# Editing a minibinder against an actinomycete metallopeptidase family protein

How does a small protein hold on to a surface that is partly oily and heavily charged? This site, on a metallopeptidase family protein from Actinomycetes, combines an acidic helix bearing a hydrophobic patch, an exposed strand and several flanking arginines. A partner must cover the patch and satisfy backbone groups while negotiating both kinds of charge.

Target sequence: MPRWRSRAEDFDAAALEAFAEIDQHWHTRLQHLDLAVDMVPRMRLRPGESWPEEVVADGLVPLARLVPAGVDRSGQPTRARLVLFRRPLTRRAPDPDDLRDLIYSVLVELVSQHLEISPDEVESGPDGP

Starting 67-residue minibinder: DDDEEEEEALLRQMLAIAREARAEAEARYAANGGGDDDEGGFYYYIPISPMRPLLRAYLRVRRRRRR

Computed backbone of the complex, before any changes:
Amino acid sequence: MPRWRSRAEDFDAAALEAFAEIDQHWHTRLQHLDLAVDMVPRMRLRPGESWPEEVVADGLVPLARLVPAGVDRSGQPTRARLVLFRRPLTRRAPDPDDLRDLIYSVLVELVSQHLEISPDEVESGPDGP
Amino acid sequence: DDDEEEEEALLRQMLAIAREARAEAEARYAANGGGDDDEGGFYYYIPISPMRPLLRAYLRVRRRRRR
Repeated sequence: MPRWRSRAEDFDAAALEAFAEIDQHWHTRLQHLDLAVDMVPRMRLRPGESWPEEVVADGLVPLARLVPAGVDRSGQPTRARLVLFRRPLTRRAPDPDDLRDLIYSVLVELVSQHLEISPDEVESGPDGP
Repeated sequence: DDDEEEEEALLRQMLAIAREARAEAEARYAANGGGDDDEGGFYYYIPISPMRPLLRAYLRVRRRRRR
């Protein structure tokens, strides 16, 4: 059916809608932050460990992470990025409106860490209430 | 309704940009034998920078319709 969106397009729409709500307030400070999608988490947790603050997880299952700016193997600078894990996110929230709301909450947490501001400030913007 | 049509057109434009980025990443993954940093999958960027005017316009139209 030519009018159906794929699962990937549904995910991208939810992520864009969620990100737009944050970007409206913080775009000038998010210019060097990329948004990325990976199908699954590529992370291991040793027994007895917990995920660091840069990881937003549902229990032991990562949903997203902040990867700081750094250098690649060639010594070239890399940009900071927010990585959304599509499969865990869609499993947690299969309904499109719920998925958008989940991604929004996850992005608020990661942007809060990236900008070193409170989650309430991320949602309200620099001008506040 | 003009606002409904505008909202859908903006979303289509953004999804088309994302589709191209996803297709490009998939082609890179296939060409490199799947050799990113890890085994098993491919990874793509949603190109926010070229979309930023569309994101702002989309949210503005959505707000008009919510009222």

The binder lays two helices against the target's helix and pairs a short strand with the target's strand. All structures and binding effects here are computational predictions, not measurements. Each trial edits the best design so far, called the parent.

## Trial 1: Positions 15, 38 and 42

Consider methionine in place of Leu15, serine in place of Asp38 and tyrosine in place of Phe42. Leu15, in the first helix, rests on target Asp12 and Ala13; the two loop residues only graze the target.

Relative to the parent, predicted affinity is lowered. Met15 additionally reaches target Glu9, while the loop stays marginal. These contacts do not explain the loss.

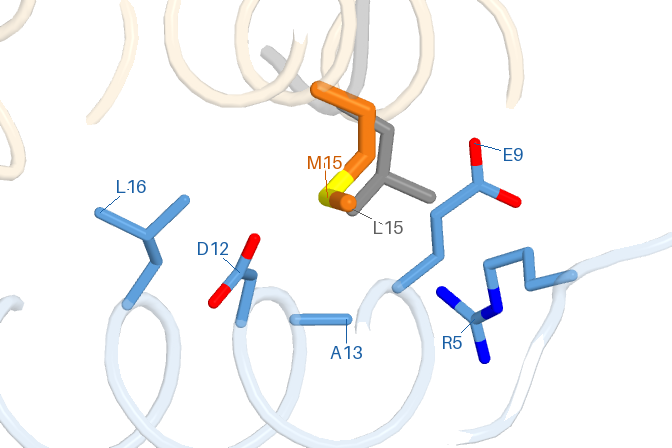
Methionine in place of Leu15 near target Glu9, Asp12 and Ala13, with the old side chain gray, the new one orange and target residues blue. Each close-up shows one of several predicted models, with close polar atoms joined by dashes; the text goes by what most predictions agree on, which may be fewer bonds.

## Trial 2: Positions 11, 38 and 52

The edits are glutamate in place of Leu11, tryptophan in place of Asp38 and proline in place of Arg52. Leu11 touches target Ala13, and Asp38 skims target Arg42. Arg52, in the second helix, forms a salt bridge with target Asp23 and lies against His27 and Gln31.

Predicted affinity goes down sharply, and the complex cannot be modelled reliably. Proline cannot keep the bridge and may distort the helix, though the other edits could contribute.

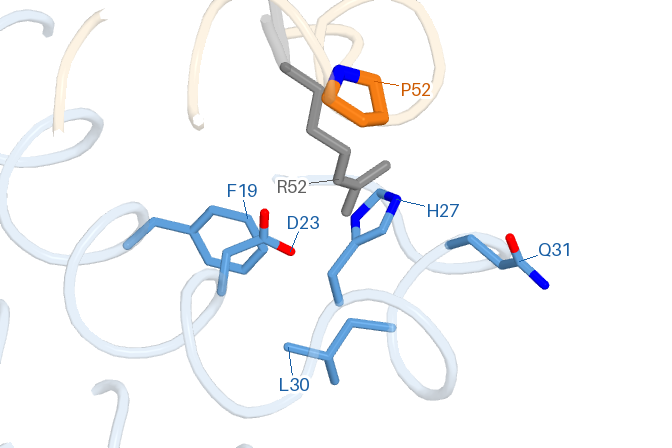
Proline in place of Arg52 near target Asp23, His27 and Gln31.

## Trial 3: Positions 44, 45 and 52

This trial puts aspartate in place of Tyr44, glycine in place of Tyr45 and histidine in place of Arg52, the partner of target Asp23. On the strand, Tyr44 hydrogen-bonds to target Asp12 and pairs backbones with Val37, while Tyr45 covers target Asp34, Ala36 and Arg81.

The predicted change in binding is a large decrease. Both new strand residues hardly reach the target, and His52 offers target Asp23 a hydrogen bond instead of a salt bridge. Aspartate and glycine are poor strand formers, which probably loosens the pairing.

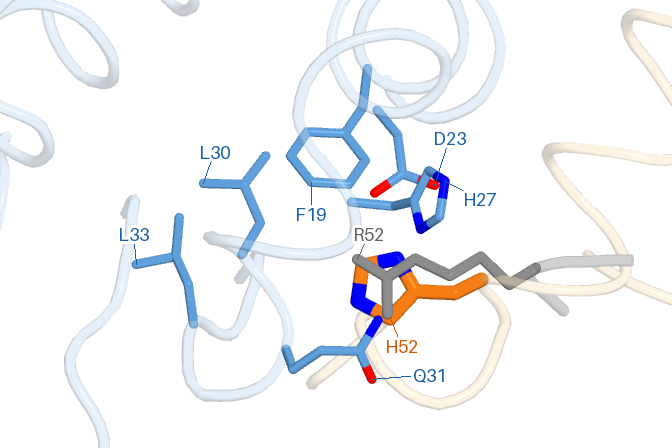
Histidine in place of Arg52 near target Asp23, His27 and Leu30.

## Trial 4: Positions 22, 44 and 55

Next come serine in place of Arg22, leucine in place of Tyr44 and arginine in place of Leu55. Arg22 and Tyr44 both engage target Asp12, and Leu55 sits on target Leu16 and Ala20.

In the computational screen, the edits are predicted to weaken binding greatly, and no dependable binding mode emerges. Stripping target Asp12 of partners and pushing a charge onto the oily patch are both plausible causes.

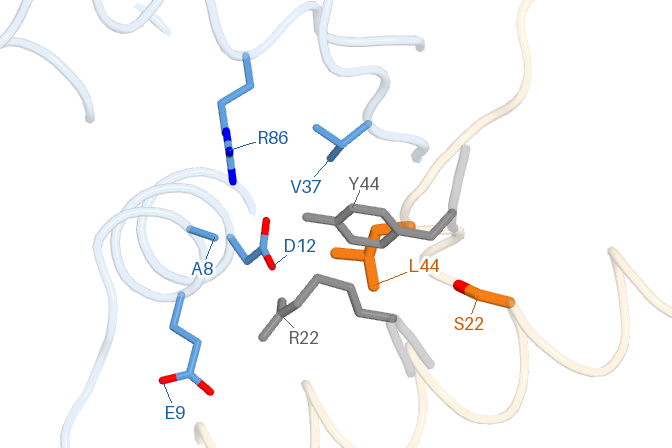
Leucine in place of Tyr44 and serine in place of Arg22 near target Ala8, Asp12 and Val37.

## Trial 5: Positions 11, 46 and 52

The variant has arginine in place of Leu11, valine in place of Ile46 and asparagine in place of Arg52. Leu11 meets target Ala13, Ile46 nestles among target Leu16, Leu35 and Val37, and Arg52 bridges to target Asp23.

Versus the parent, it is expected to be a much weaker binder. Arg11 pairs with target Glu17 but approaches positive Arg5, and Val46 loses target Val37. Asn52 is short and neutral, so the vanished bridge is again a suspect.

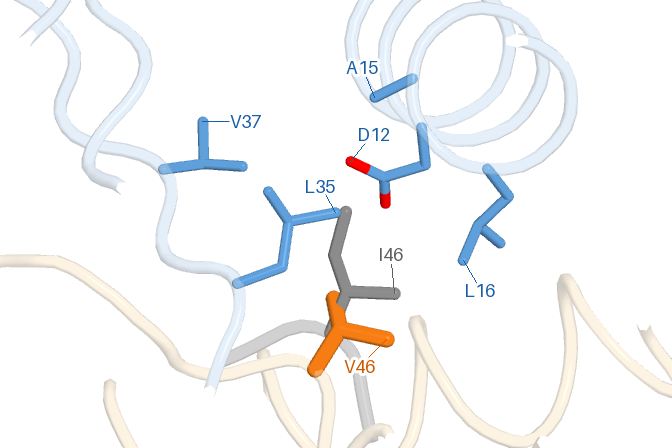
Valine in place of Ile46 near target Leu16, Leu35 and Val37.

## Trial 6: Positions 19 and 22

Consider aspartate in place of Arg19 and tryptophan in place of Arg22. These first-helix arginines form salt bridges with target Glu9 and Asp12, respectively.

Modelled affinity is lowered. Trp22 finds no lasting contact, and Asp19 sets a negative charge beside target Glu9, likely turning attraction into repulsion.

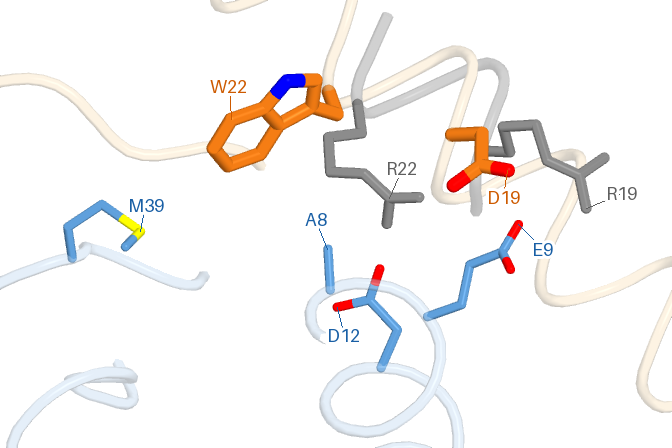
Tryptophan in place of Arg22 and aspartate in place of Arg19 near target Glu9 and Asp12.

## Trial 7: Positions 51 and 52

Here we have phenylalanine in place of Met51, a loop residue touching target Leu16, and tyrosine in place of Arg52, which pairs with target Asp23.

Predicted affinity goes down steeply. Phe51 has no stable contact, and Tyr52 keeps only target His27. Rigid, neutral rings seem to be poor substitutes for flexible chains that reach the patch and the acid.

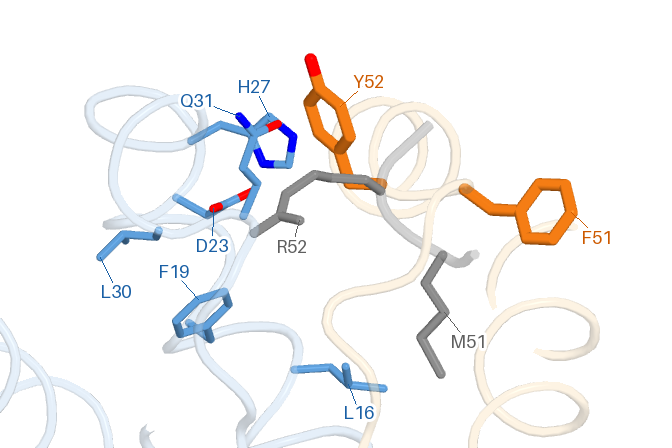
Tyrosine in place of Arg52 and phenylalanine in place of Met51 near target Leu16, Asp23 and His27.

## Trial 8: Positions 12 and 45

The edits are glutamate in place of Arg12, which has no lasting target contact, and valine in place of Tyr45, which covers target Asp34, Ala36 and Arg81.

The predicted change in binding is an increase, and this variant becomes the parent. Binder Glu12 and Glu8 now form salt bridges with target Arg5. Val45 touches only target Asp34, to which binder Ile48 gains a backbone hydrogen bond. Removing positive charge near target Arg5 may help, as may valine's preference for strands.

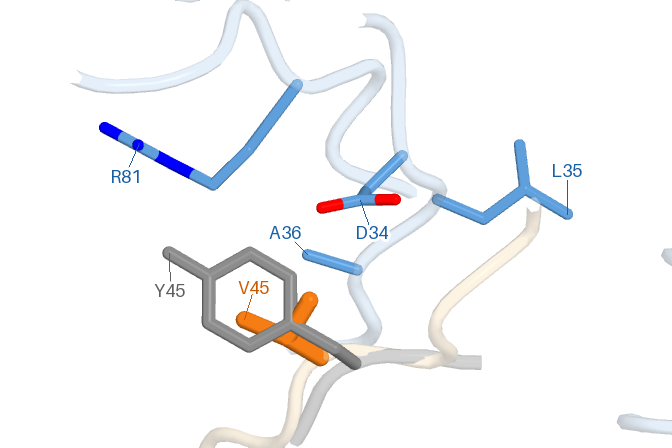
Valine in place of Tyr45 near target Asp34, Ala36 and Arg81.

## Trial 9: Positions 15, 56 and 59

This trial puts alanine in place of Leu15, isoleucine in place of Arg56 and isoleucine in place of Leu59. Leu15 contacts target Arg5, Asp12 and Ala13. In the second helix, Arg56 hydrogen-bonds to target His27, and Leu59 covers target Ala20, Glu21 and Gln24.

The screen predicts weakened binding. Ala15 scarcely reaches the target, Ile56 disengages, and Ile59 trades target Glu21 for Asp23. Lost packing at 15 is one likely cost.

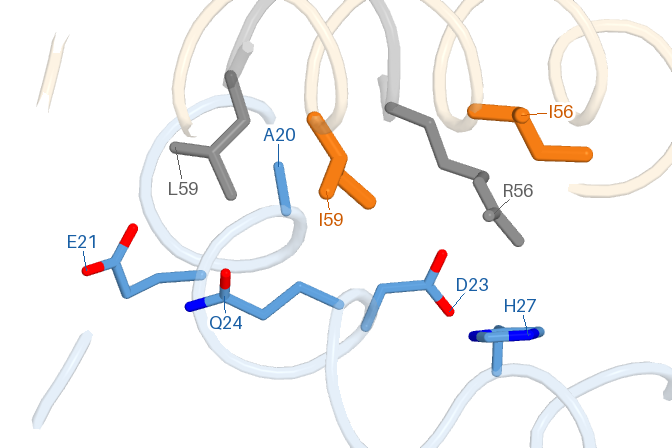
Isoleucine in place of both Leu59 and Arg56 near target Ala20, Gln24 and His27.

## Trial 10: Positions 40, 43 and 56

The variant has aspartate in place of Gly40, methionine in place of Tyr43 and alanine in place of Arg56. Gly40 makes no lasting contact. Tyr43 lies on target Ala36, Asp38 and Val83 and hydrogen-bonds to Arg81; Arg56 bonds to target His27.

It is expected to be the stronger binder, and all three edits carry forward. Asp40 touches target Val40 and makes a backbone hydrogen bond to Arg42. Met43 keeps target Ala36 and Asp38, while Ala56 disengages. Better loop anchoring may outweigh the lost bonds.

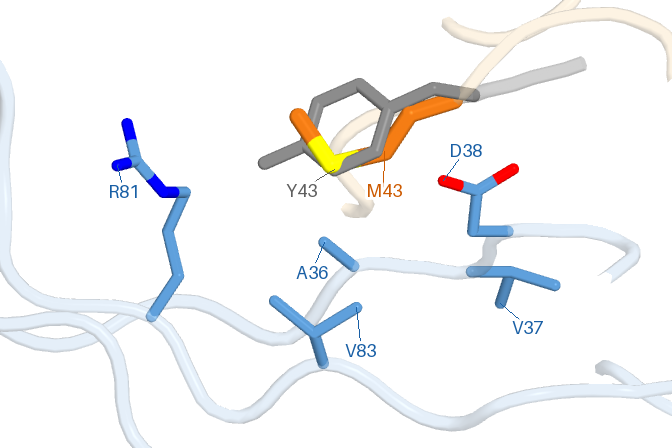
Methionine in place of Tyr43 near target Ala36, Asp38 and Arg81.

## Trial 11: Positions 1 and 59

Consider serine in place of Asp1, at a terminus without steady contacts, and methionine in place of Leu59, over target Ala20, Glu21 and Gln24.

Predicted affinity is raised, giving a new parent. Ser1 stays free and Met59 keeps the same partners. Binder Tyr58 gains packing on target Ala20 but loses its hydrogen bond to Glu17. Flexible methionine may let the helix settle better, though its effect is not isolated.

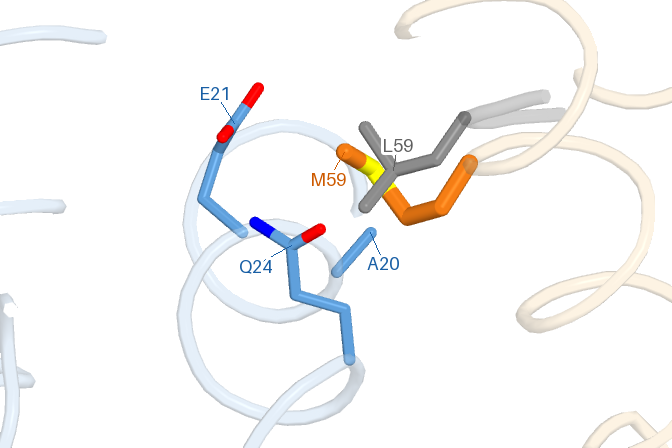
Methionine in place of Leu59 near target Ala20, Glu21 and Gln24.

## Trial 12: Positions 46 and 62

The edits are phenylalanine in place of Ile46, now touching target Asp12, Leu35 and Val37, and aspartate in place of Arg62, which bridges from the second helix to target Glu21.

Predicted affinity goes down. Phe46 adds target Ala15 and Leu16, but binder Ile48 loses hold of target Asp34. Asp62 faces target Glu21 with like charge, a probable penalty.

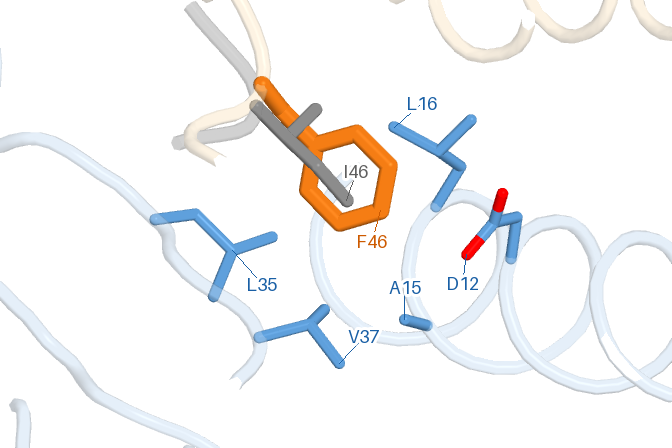
Phenylalanine in place of Ile46 near target Ala15, Leu16 and Leu35.

## Trial 13: Positions 39 and 46

This trial pairs proline in place of Glu39 with phenylalanine in place of Ile46. Glu39 makes a backbone hydrogen bond to target Arg87, and Ile46 lies against target Leu35 and Val37.

The predicted change in binding is essentially none, so the parent stays. Pro39 disengages. Phe46 again widens its contacts while binder Ile48 loses its bond to target Asp34, perhaps an even trade.

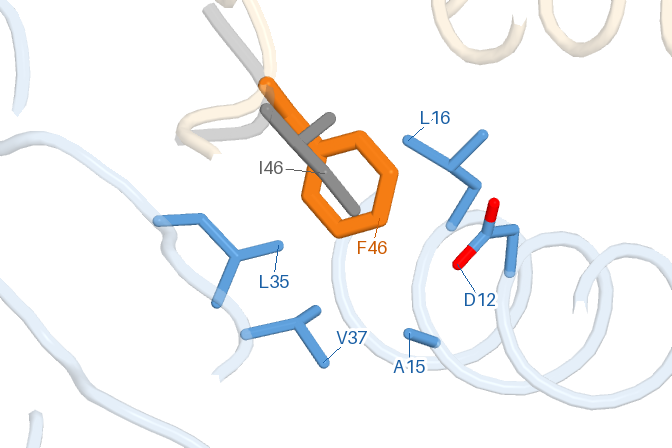
Phenylalanine in place of Ile46 near target Asp12, Leu35 and Val37.

## Trial 14: Positions 36 and 46

Now proline in place of Asp36, a loop residue without steady contacts, accompanies phenylalanine in place of Ile46, beside target Leu35 and Val37.

The screen predicts roughly unchanged binding, and neither edit is kept. Pro36 stays free, and Phe46 repeats its trade. The ring thus appears tolerated, pointing to Asp62 as the liability in trial 12.

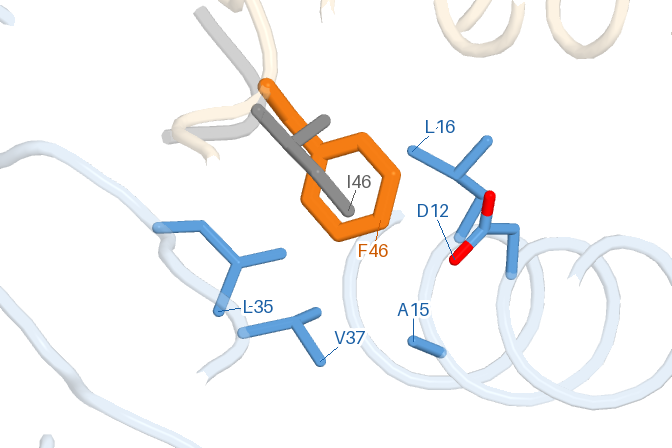
Phenylalanine in place of Ile46 near target Leu16, Leu35 and Val37.

## Trial 15: Positions 39, 42 and 44

The variant has isoleucine in place of Glu39, arginine in place of Phe42 and phenylalanine in place of Tyr44. Glu39 bonds to target Arg87, Phe42 brushes target Val37 and Asp38, and Tyr44 engages target Asp12 and Val37.

It is expected to be the weaker binder. Ile39 disengages and Arg42 remains peripheral. Phe44 keeps its backbone pairing but loses target Asp12. Since trial 13 tolerates losing Glu39, the missing tyrosine hydroxyl is a likelier cause.

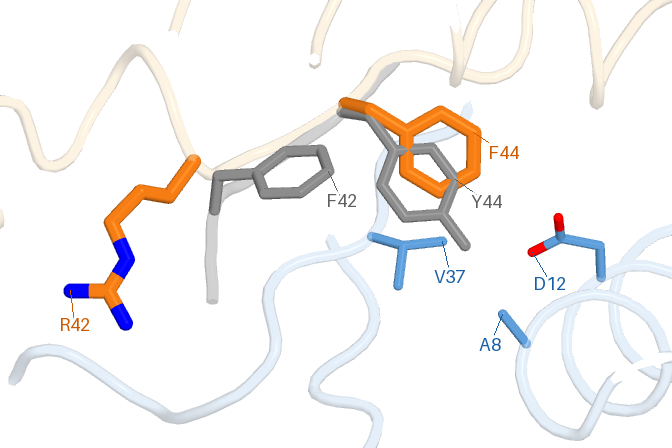
Phenylalanine in place of Tyr44 and arginine in place of Phe42 near target Asp12 and Val37.

## Trial 16: Positions 19 and 40

Consider asparagine in place of Arg19 and leucine in place of Asp40. Arg19 pairs with target Glu9 but sits near positive Arg3. Asp40 contacts target Val40 and Arg42 and bridges to Arg87.

Predicted affinity is neither raised nor lowered appreciably, so the parent stands. Asn19 hydrogen-bonds to target Glu9, and Leu40 keeps the packing and backbone bond. Neither charge seems essential.

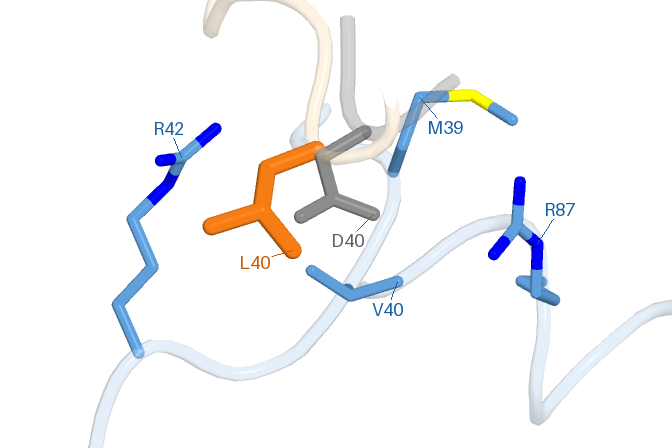
Leucine in place of Asp40 near target Val40, Arg42 and Arg87.

## Trial 17: Positions 55 and 59

The edits are glutamate in place of Leu55, which rests on target Phe19 and Ala20, and alanine in place of Met59, which covers target Ala20, Glu21 and Gln24.

Predicted affinity drops steeply, with no trustworthy placement of the binder. As in trial 4, a charge lands on the hydrophobic patch, and alanine probably removes further cover.

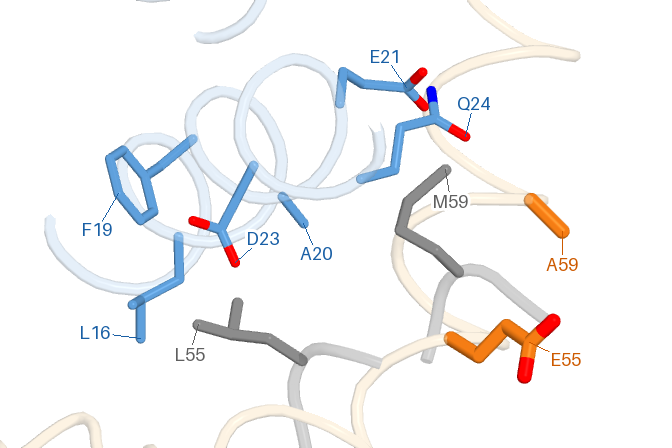
Glutamate in place of Leu55 and alanine in place of Met59, overlaid on the parent's pose near target Phe19, Ala20 and Gln24.

## Trial 18: Positions 39, 48 and 60

This trial puts proline in place of Glu39, leucine in place of Ile48 and glutamate in place of Arg60. Glu39 bonds to target Arg87, Ile48 touches target Phe19, Asp34 and Leu35, and Arg60 has no lasting partner.

The predicted change is negligible, and the parent is retained. Leu48 reproduces isoleucine's contacts, while Pro39 and Glu60 stay free. Similar size and oiliness apparently suffice at 48.

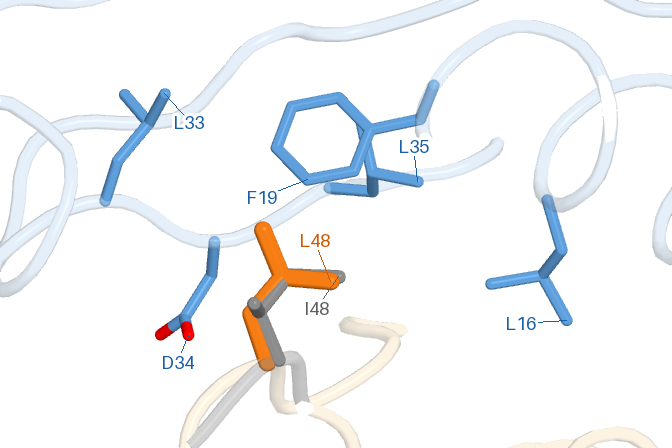
Leucine in place of Ile48 near target Phe19, Asp34 and Leu35.

## Trial 19: Positions 12 and 39

The variant has phenylalanine in place of Glu12, which bridges to target Arg5, and aspartate in place of Glu39, which bonds to target Arg87.

The screen predicts about the same binding, so the parent remains. Phe12 leans on target Arg3 and Asp39 disengages. The bridges to target Arg5 vanish, as do those from binder Arg22, suggesting that these pairs are replaceable.

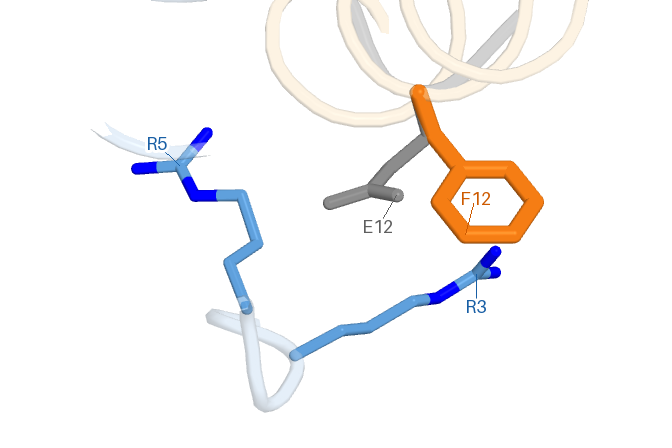
Phenylalanine in place of Glu12 near target Arg3 and Arg5.

## What this target wants from a binder

The best design comes from trial 11 and carries Ser1, Glu12, Asp40, Met43, Val45, Ala56 and Met59. Its interface is modelled with confidence, and it is predicted to bind far better than the starting design.

Final sequence: SDDEEEEEALLEQMLAIAREARAEAEARYAANGGGDDDEDGFMYVIPISPMRPLLAAYMRVRRRRRR

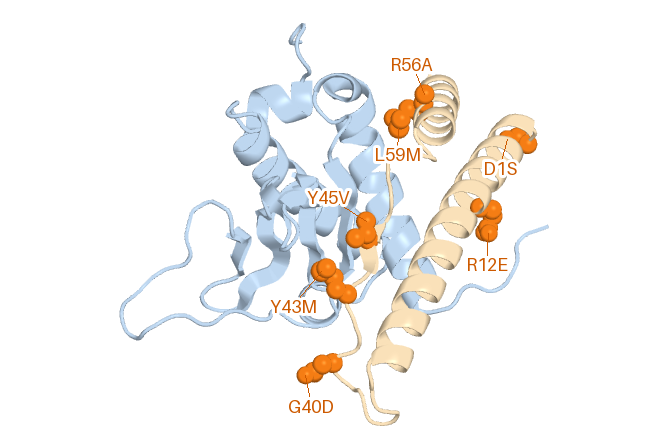
The final complex, with the target pale blue, the binder pale orange and side chains that differ from the start as orange spheres.

Because edits come in groups, preferences at single positions are inferences. The predictions favor a hydrophobic center: Leu15 on the target's helix, Met51 on target Leu16, Leu55 on target Phe19 and Ala20, and Met59 alongside. They favor an intact strand, with Tyr44 bonding to target Asp12, valine at 45 and a sizeable hydrophobic residue at 46, followed by isoleucine or leucine at 48.

Around that center, they favor Arg52 opposite target Asp23, Arg62 opposite target Glu21, and backbone contact from position 40 to target Arg42. Binder positions 12, 36, 39 and 60 appear permissive. The predictions disfavor charge at 55, acids at 19 or 62, poor strand formers at 44 and 45, and small side chains at 15 or 59. Every variant lacking Arg52 is predicted to bind far more weakly.